User: The target is ribosomal RNA large subunit methyltransferase H from Mageeibacillus indolicus.

Target sequence: MKISLVCVGKLKEPWLKAAVEMYAKRISKFAEVEIVETNDFKDTLPLELILQKEAEEVLKRLPSSAFAVLCDLQGHEYDSLNLAQKMQSWMEMSGAHLYFLIGGSNGVSEILRKKAAVKLKLSALTFPHQLTRVILLEQIYRSFKIQNGESYHK

Starting minibinder sequence: MSDEELEEFIKKIERFLSAMEDILFLFERTDDEEYAEFLFKQMEENYEEFEEYVKEYPFLKHYAEEEIKEINELAEKMRRLYAERQ

This is the structural model for those sequences.
Amino acid sequence: MKISLVCVGKLKEPWLKAAVEMYAKRISKFAEVEIVETNDFKDTLPLELILQKEAEEVLKRLPSSAFAVLCDLQGHEYDSLNLAQKMQSWMEMSGAHLYFLIGGSNGVSEILRKKAAVKLKLSALTFPHQLTRVILLEQIYRSFKIQNGESYHK
Amino acid sequence: MSDEELEEFIKKIERFLSAMEDILFLFERTDDEEYAEFLFKQMEENYEEFEEYVKEYPFLKHYAEEEIKEINELAEKMRRLYAERQ
Repeated sequence: MKISLVCVGKLKEPWLKAAVEMYAKRISKFAEVEIVETNDFKDTLPLELILQKEAEEVLKRLPSSAFAVLCDLQGHEYDSLNLAQKMQSWMEMSGAHLYFLIGGSNGVSEILRKKAAVKLKLSALTFPHQLTRVILLEQIYRSFKIQNGESYHK
Repeated sequence: MSDEELEEFIKKIERFLSAMEDILFLFERTDDEEYAEFLFKQMEENYEEFEEYVKEYPFLKHYAEEEIKEINELAEKMRRLYAERQ
């Protein structure tokens, strides 16, 4: 099983890079993990052009037949247990390679929404965009732990 | 001192504040004890770096008094919450 995160933009904060690395290492016990960072574009361009260019960069990094889950504020929101079950289902439906797509700080294009097999809203709560990766990785890890009958601390 | 130096100072303080806010957001929402411990250590490292930075620019700190106050309050809040997890 391989999981690829295709993310628009680079993380700048070392603590956040370390948090991402922590969860990627934990997940690596269950699946091969790849995190791909694609170019973002500056706010000096019109929004529609930014979103189009960012979508084109993402699409270069995945096969046309990829099973992709897009992190999308217009997507479906699940509670924690249901999300873990859905993630297990997506891993099975993807065959050997599941993709997660994360847009930039300006949002996602309709191009990506149409390409994705699933649109996922990670949380109803507003949070800074740069946290999306680590929150997603945390949920992926939780899904593997639930699948293997492991419990989390409280 | 130049306007450029002041702008850089304010931006840096805002970056420390943003990091503190983001770390606390993740900390308050996790039930993973090892991750909470990691986040607490990251908060303390961010705070130590912040303190060191402010010491380099003693004449500039009053231009960001509210932000500095909030960074201190968030650190104290997270230390209290961390102690409560123990």

Advisor: All the structures and binding changes that follow are computed predictions, not measurements.

User: The binder's Q42, in helix 2, rests against target W15. Sort Q42→S into one of three bins: stronger binder, weaker binder, or no change.

Advisor: Stronger binder, as predicted, so this mutant becomes the running best. Serine only grazes W15. A shorter side chain may give the bulky indole ring more room, though no new contact explains the gain.

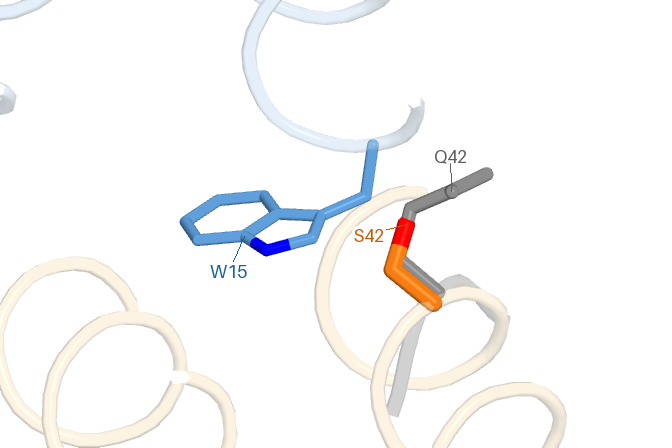
Binder Q42→S beside target W15, with the old side chain gray, the new one orange and target residues blue. Throughout, dashed lines are the polar contacts of just the one model drawn; the text counts only contacts that most of the models share.

User: Binder L39, in helix 2, just brushes target W15. Evaluate the effect of L39→F on affinity.

Advisor: Predicted affinity falls sharply, so leucine stays. The ring makes only glancing contact with target W15, A19 and Y23. Binder R29 and Y35 find new partners, but binder L26 loses target I135 and binder D32 loses its hydrogen bond to target Y23. The extra bulk probably unsettles its neighbours.

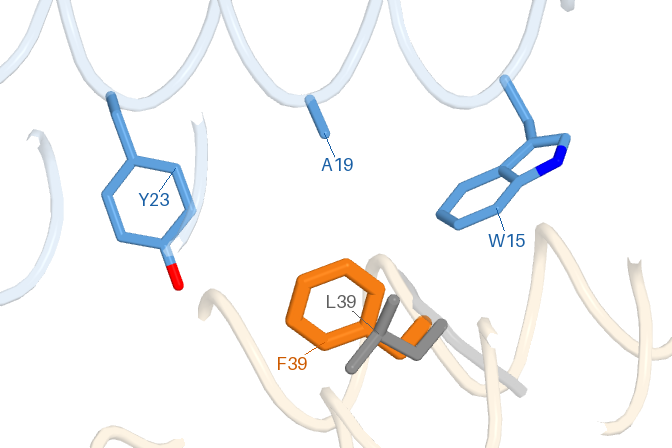
Binder L39→F with target W15, A19 and Y23.

User: In the binder's loop, D32 hydrogen-bonds to target Y23 and forms a salt bridge with target R26. Could D32→E cost the binder some grip?

Advisor: No, the modelled grip stays about as before, and D32 is retained. Glutamate keeps the salt bridge and trades the Y23 bond for contact with target Y141, while binder Y35 bonds to target E138. These exchanges seem to cancel out.

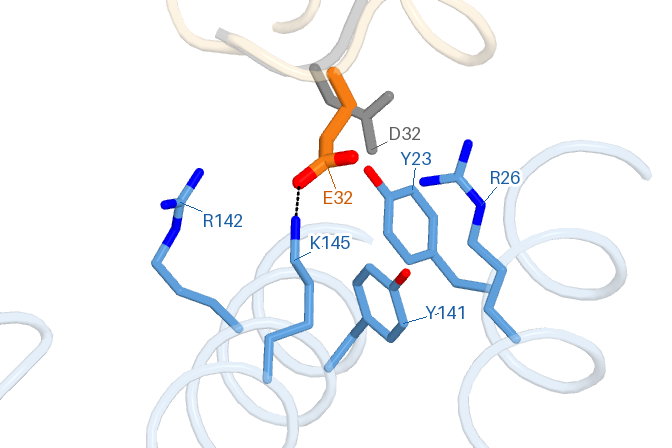
Binder D32→E with target Y23, R26, Y141, R142 and K145.

User: Binder F40, in helix 2, has no lasting contact with the target. Does F40→H leave affinity intact?

Advisor: Predicted affinity actually increases, and H40 joins S42 in the running best. Histidine makes no lasting target contact either, so the contacts don't explain the gain.

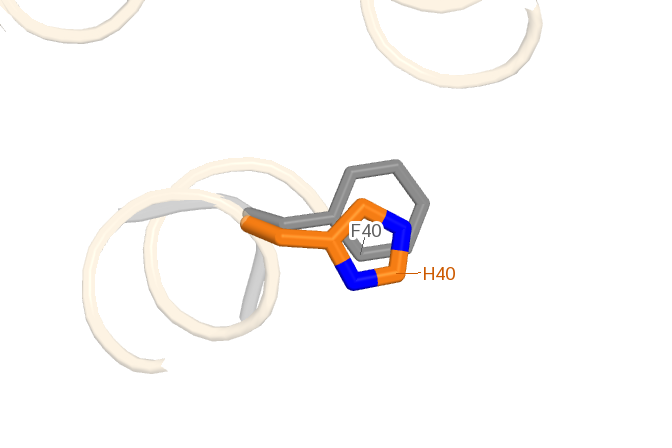
Binder F40→H, with no target residue close enough to draw.

User: In helix 1, binder R15 lies against target E13 and forms a salt bridge with it. Binder D22 touches target W15, P128 and L131 and hydrogen-bonds to Q130. What's the verdict on R15→K/D22→A?

Advisor: Unfavourable, with weaker predicted binding, so neither is kept. Lysine holds the salt bridge but no longer lies against E13. Alanine still touches W15 and L131 but loses P128 and, lacking a polar group, the Q130 bond. Either mutation could be responsible.

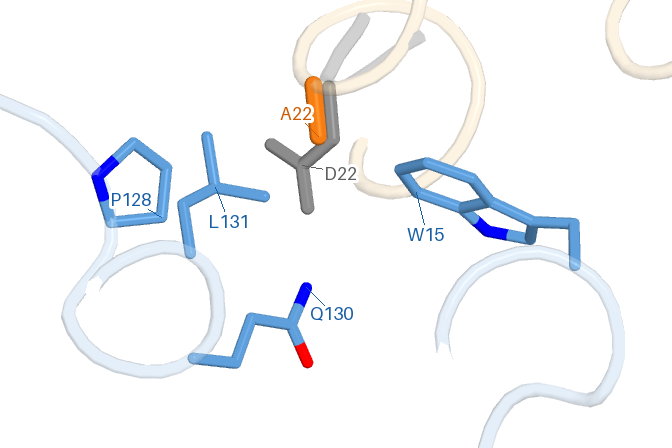
Binder D22→A with target W15, P128, Q130 and L131.

User: Binder D31, in the loop, forms a salt bridge with target R142. True or false: compared with the running best, D31→W changes binding very little.

Advisor: False; predicted binding deteriorates, and D31 stays. Tryptophan spreads over target E138, Y141, R142, Y152 and K154, but the salt bridge goes and binder R15 stops resting on target E13. A large, mostly nonpolar ring probably suits this charged patch poorly, however much it touches.

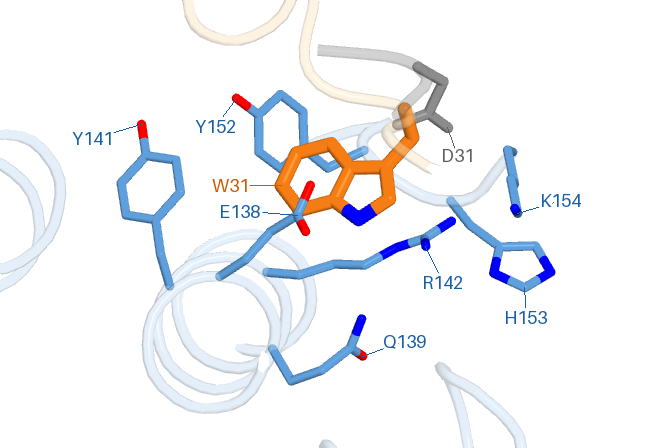
Binder D31→W with target residues including E138, Y141, R142, Y152 and K154.

User: Binder A19, in helix 1, grazes target E13 and W15. Binder F38, in helix 2, covers target A18, A19 and M22. Is A19→E/F38→M a stronger binder, a weaker binder, or no change?

Advisor: A much weaker binder by prediction, and it is dropped. No reliable bound arrangement emerges, so there are no new contacts to read. Glutamate might repel target E13, and methionine might cover the nonpolar patch less well than a ring, but their effects can't be separated.

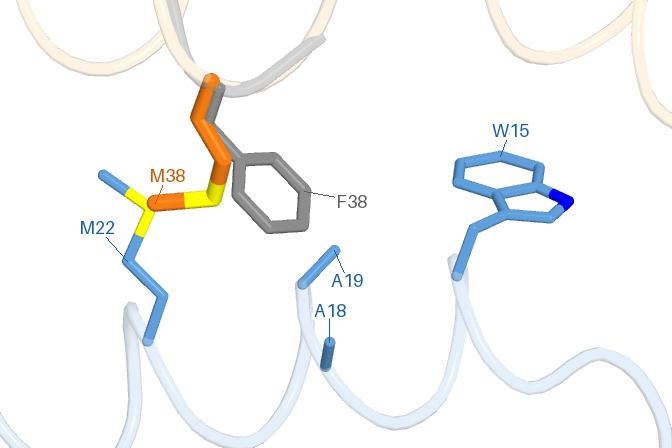
Binder F38→M, with the mutant overlaid on the earlier design's pose, beside target W15, A18, A19 and M22.

User: Binder F25, in helix 1, sits against target F127 and L131. Evaluate the effect of F25→Q on affinity.

Advisor: Computed affinity decreases, so F25 remains. Glutamine reaches F127 but not L131. Binder R29 gains a salt bridge to target E138, while binder R15 stops lying along target E13. A polar amide is probably a poor substitute for a ring on this hydrophobic surface.

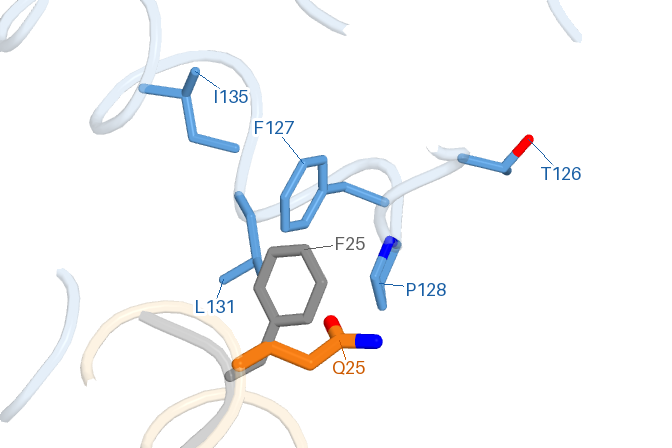
Binder F25→Q with target T126, F127, P128, L131 and I135.

User: Back to binder R15, which rests on target E13 and pairs with its charge. Could R15→K alone cost some grip?

Advisor: Yes, the predicted grip loosens greatly, and arginine stays. This time lysine has no stable target contact, so positive charge alone seems insufficient. This mutation could account for the loss with R15→K/D22→A, though why that pair fares less badly is unclear.

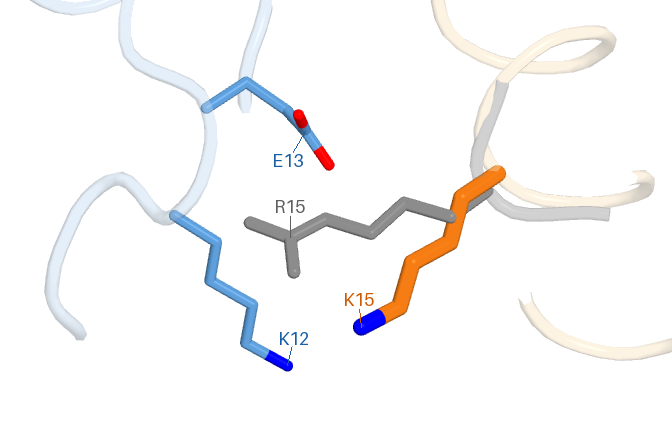
Binder R15→K with target K12 and E13.

User: Binder R29, in helix 1, only skims target L125. Does R29→A leave affinity intact?

Advisor: Yes, predicted affinity is essentially intact, and the running best is unchanged. Alanine has no lasting target contact, which suggests that the arginine's light touch contributes little.

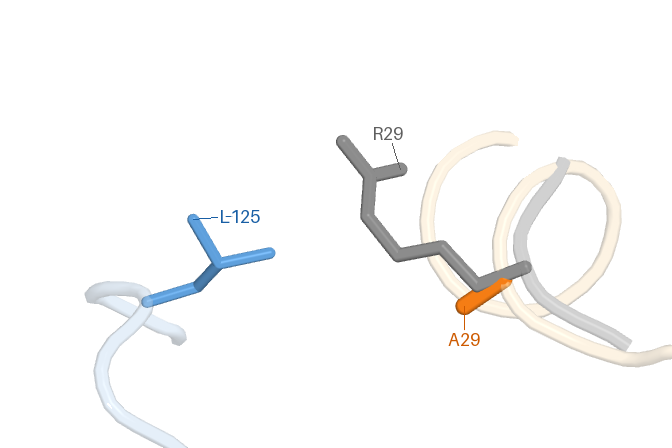
Binder R29→A with target L125.

User: Binder I23, in helix 1, leans on target W15. What's the verdict on I23→V?

Advisor: Strongly unfavourable in the prediction, so I23 stays. Valine still meets W15, but binder R15 no longer rests on target E13. With one carbon fewer, valine may fit the indole less snugly and shift the helix, though the contacts hardly explain so large a loss.

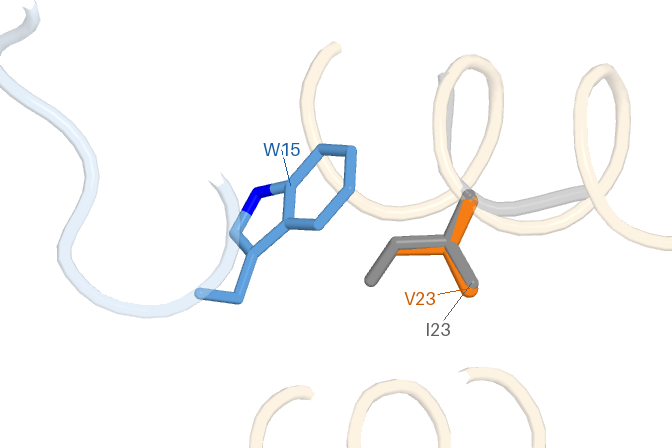
Binder I23→V with target W15.

User: Binder R15 holds target E13, and binder F25 meets target F127 and L131. True or false: compared with the running best, R15→Y/F25→M changes binding very little.

Advisor: False; predicted binding deteriorates badly, and both are discarded. Tyrosine lies against E13 without a salt bridge, and methionine touches F127 and P128 but misses L131. Binder D22 also ends up near the like-charged target E13. Losing L131 echoes F25→Q, but neither mutation can be singled out.

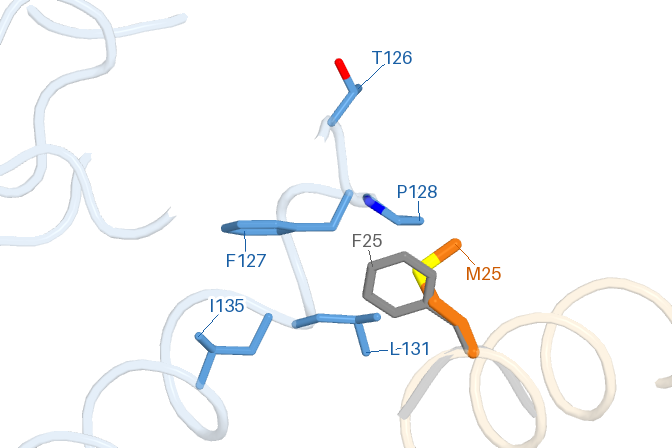
Binder F25→M with target T126, F127, P128, L131 and I135.

User: Binder A19 lightly touches target E13 and W15, while binder Y35, in helix 2, lies against target M22 and Y23. Which bin does A19→N/Y35→F go in: stronger, weaker or unchanged?

Advisor: Stronger, by prediction, and both enter the running best. Asparagine nestles against target E13 and hydrogen-bonds to it and to W15. Phenylalanine keeps target M22 and Y23 and adds target A19 and V134, although binder L26 loses V134 and binder D31 nears the like-charged target E138. A neutral amide plausibly suits the polar edge, and a ring without a hydroxyl the hydrophobic patch, but either could supply the gain.

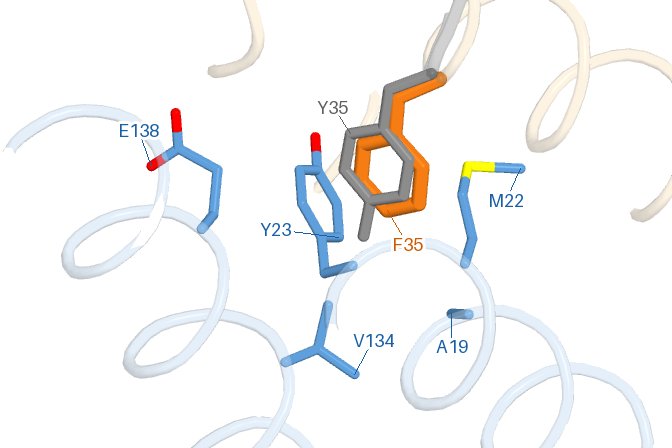
Binder Y35→F with target A19, M22, Y23, V134 and E138.

User: Binder F25 still contacts target F127 and L131. Evaluate the effect of F25→W on affinity.

Advisor: There is no discernible effect on predicted affinity, so F25 stays. Tryptophan keeps both partners and reaches target I135, which binder L26 gives up, while binder R29 settles against target L125. Either aromatic ring seems able to span F127 and L131, as glutamine and methionine do not.

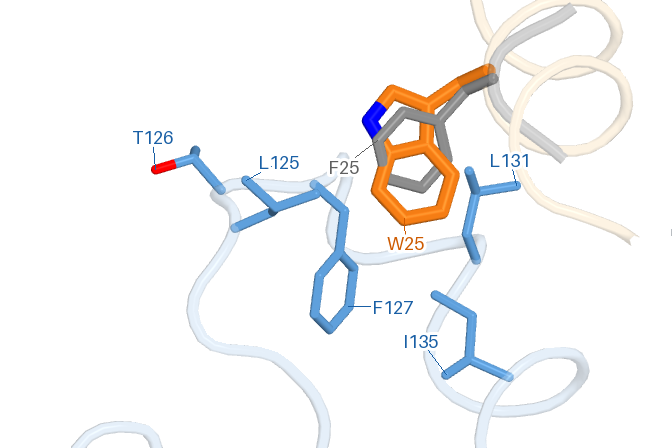
Binder F25→W with target L125, T126, F127, L131 and I135.

User: Binder F38 lies across target A18, A19 and M22. Could F38→I cost some grip?

Advisor: Yes, the modelled grip loosens a great deal, and F38 is retained. Isoleucine keeps only M22. Binder S42 moves against target W15, and binder R15 stops resting on target E13. The small alanines probably leave a shallow surface that a broad ring covers better than a short, branched side chain.

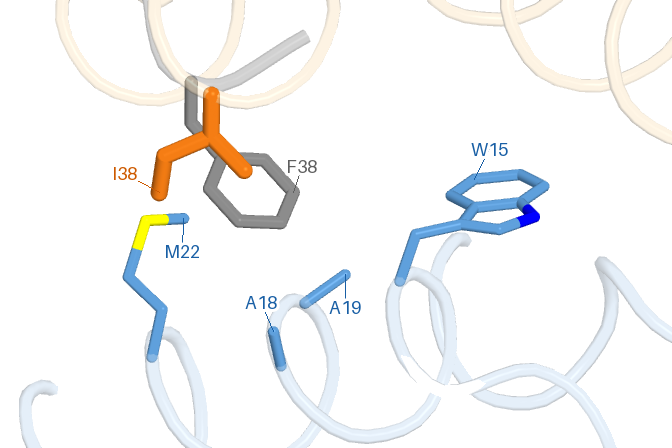
Binder F38→I with target W15, A18, A19 and M22.

User: Binder D22 touches target W15, P128 and L131 and hydrogen-bonds to Q130. Does D22→S leave affinity intact?

Advisor: Yes, computed affinity holds, and the running best keeps D22. Serine loses P128 but preserves the rest, including the Q130 bond, while binder R29 comes to rest on target L125. A small hydrogen-bonding side chain appears sufficient without the charge.

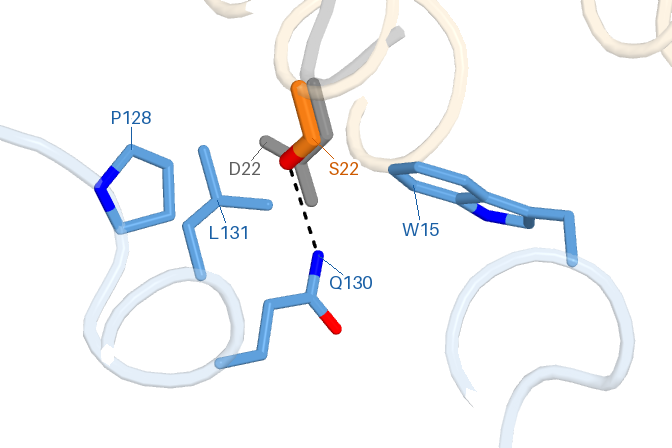
Binder D22→S with target W15, P128, Q130 and L131.

User: Binder R15 still has both close contact and a salt bridge with target E13. What's the verdict on R15→L?

Advisor: Neutral. Predicted binding is about unchanged, and R15 stays. Leucine lies against E13 with no salt bridge, so close contact, which lysine loses, may matter more than charge. Tyrosine keeps that contact too, but comes paired with F25→M. Binder N19 now also bonds to E13 and may cushion the change.

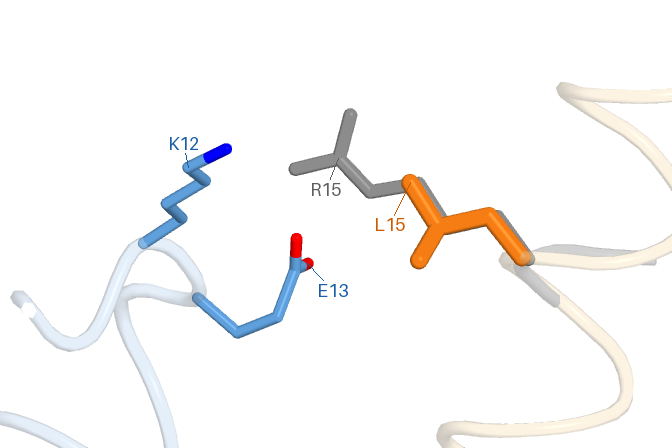
Binder R15→L with target K12 and E13.

User: Binder D31 pairs with target R142 but also sits near the like-charged target E138. True or false: compared with the running best, D31→Q changes binding very little.

Advisor: True, as predicted, so D31 remains. Glutamine only brushes E138 and R142, probably shedding an attraction and a repulsion together. Binder T30 bonds to target E138, binder D32 moves near that same negative charge, and binder R29 meets target L125. The salt bridge looks dispensable here, so tryptophan's trouble may lie more in its bulk.

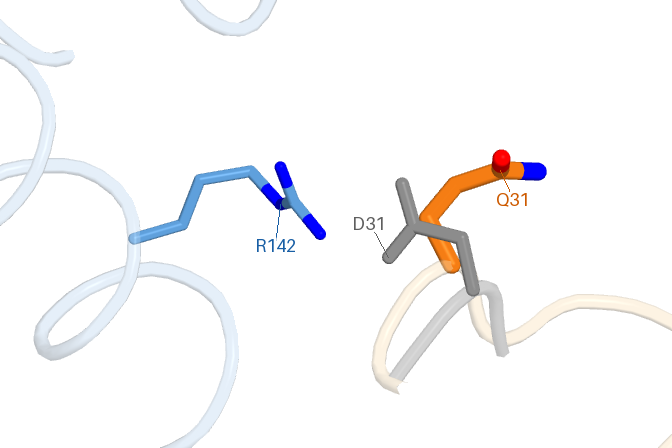
Binder D31→Q with target R142.

User: Which design is best overall, and what does this target want from a binder?

Advisor: The best carries A19→N/Y35→F/F40→H/Q42→S. It is predicted to bind far better than the starting design, with a confidently modelled interface.

Final sequence: MSDEELEEFIKKIERFLSNMEDILFLFERTDDEEFAEFLHKSMEENYEEFEEYVKEYPFLKHYAEEEIKEINELAEKMRRLYAERQ

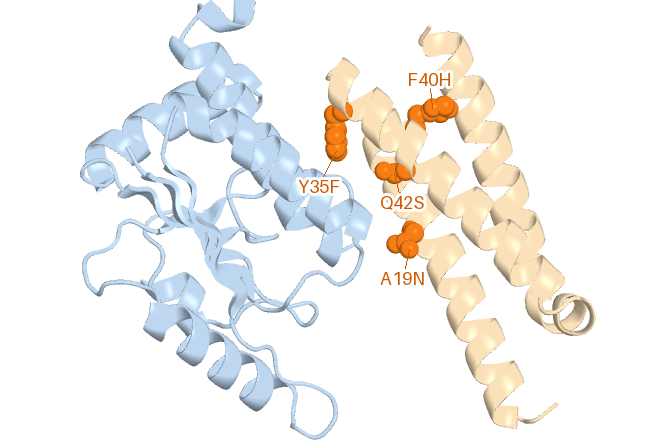
The final complex, with the target pale blue, the binder pale orange and the side chains that differ from the start as orange spheres.

The predictions favor close hydrophobic cover of the target's helices. On the binder, that means phenylalanine at 38 over target A18, A19 and M22, phenylalanine or tryptophan at 25 across target F127 and L131, and isoleucine at 23 against target W15. Binder L26 also meets target W15, L131 and I135, though no mutant tests it. Binder F35, beside target M22, Y23 and V134, is favored together with binder N19, which bonds to target E13 and W15. A small serine is preferred at binder 42, and histidine at 40 for reasons the contacts don't reveal.

Around that core, the predictions allow more choice on the binder: arginine or leucine at 15 against target E13, aspartate or serine at 22 for target Q130, either acid at 32 for target R26, and aspartate or glutamine at 31. Binder R29 appears optional.

They disfavor added bulk at binder 31 and 39, lysine at 15, glutamine at 25, valine at 23 and isoleucine at 38, as well as the pairs R15→K/D22→A, A19→E/F38→M and R15→Y/F25→M. Overall, they seem to reward a precise fit more than extra contacts or charge.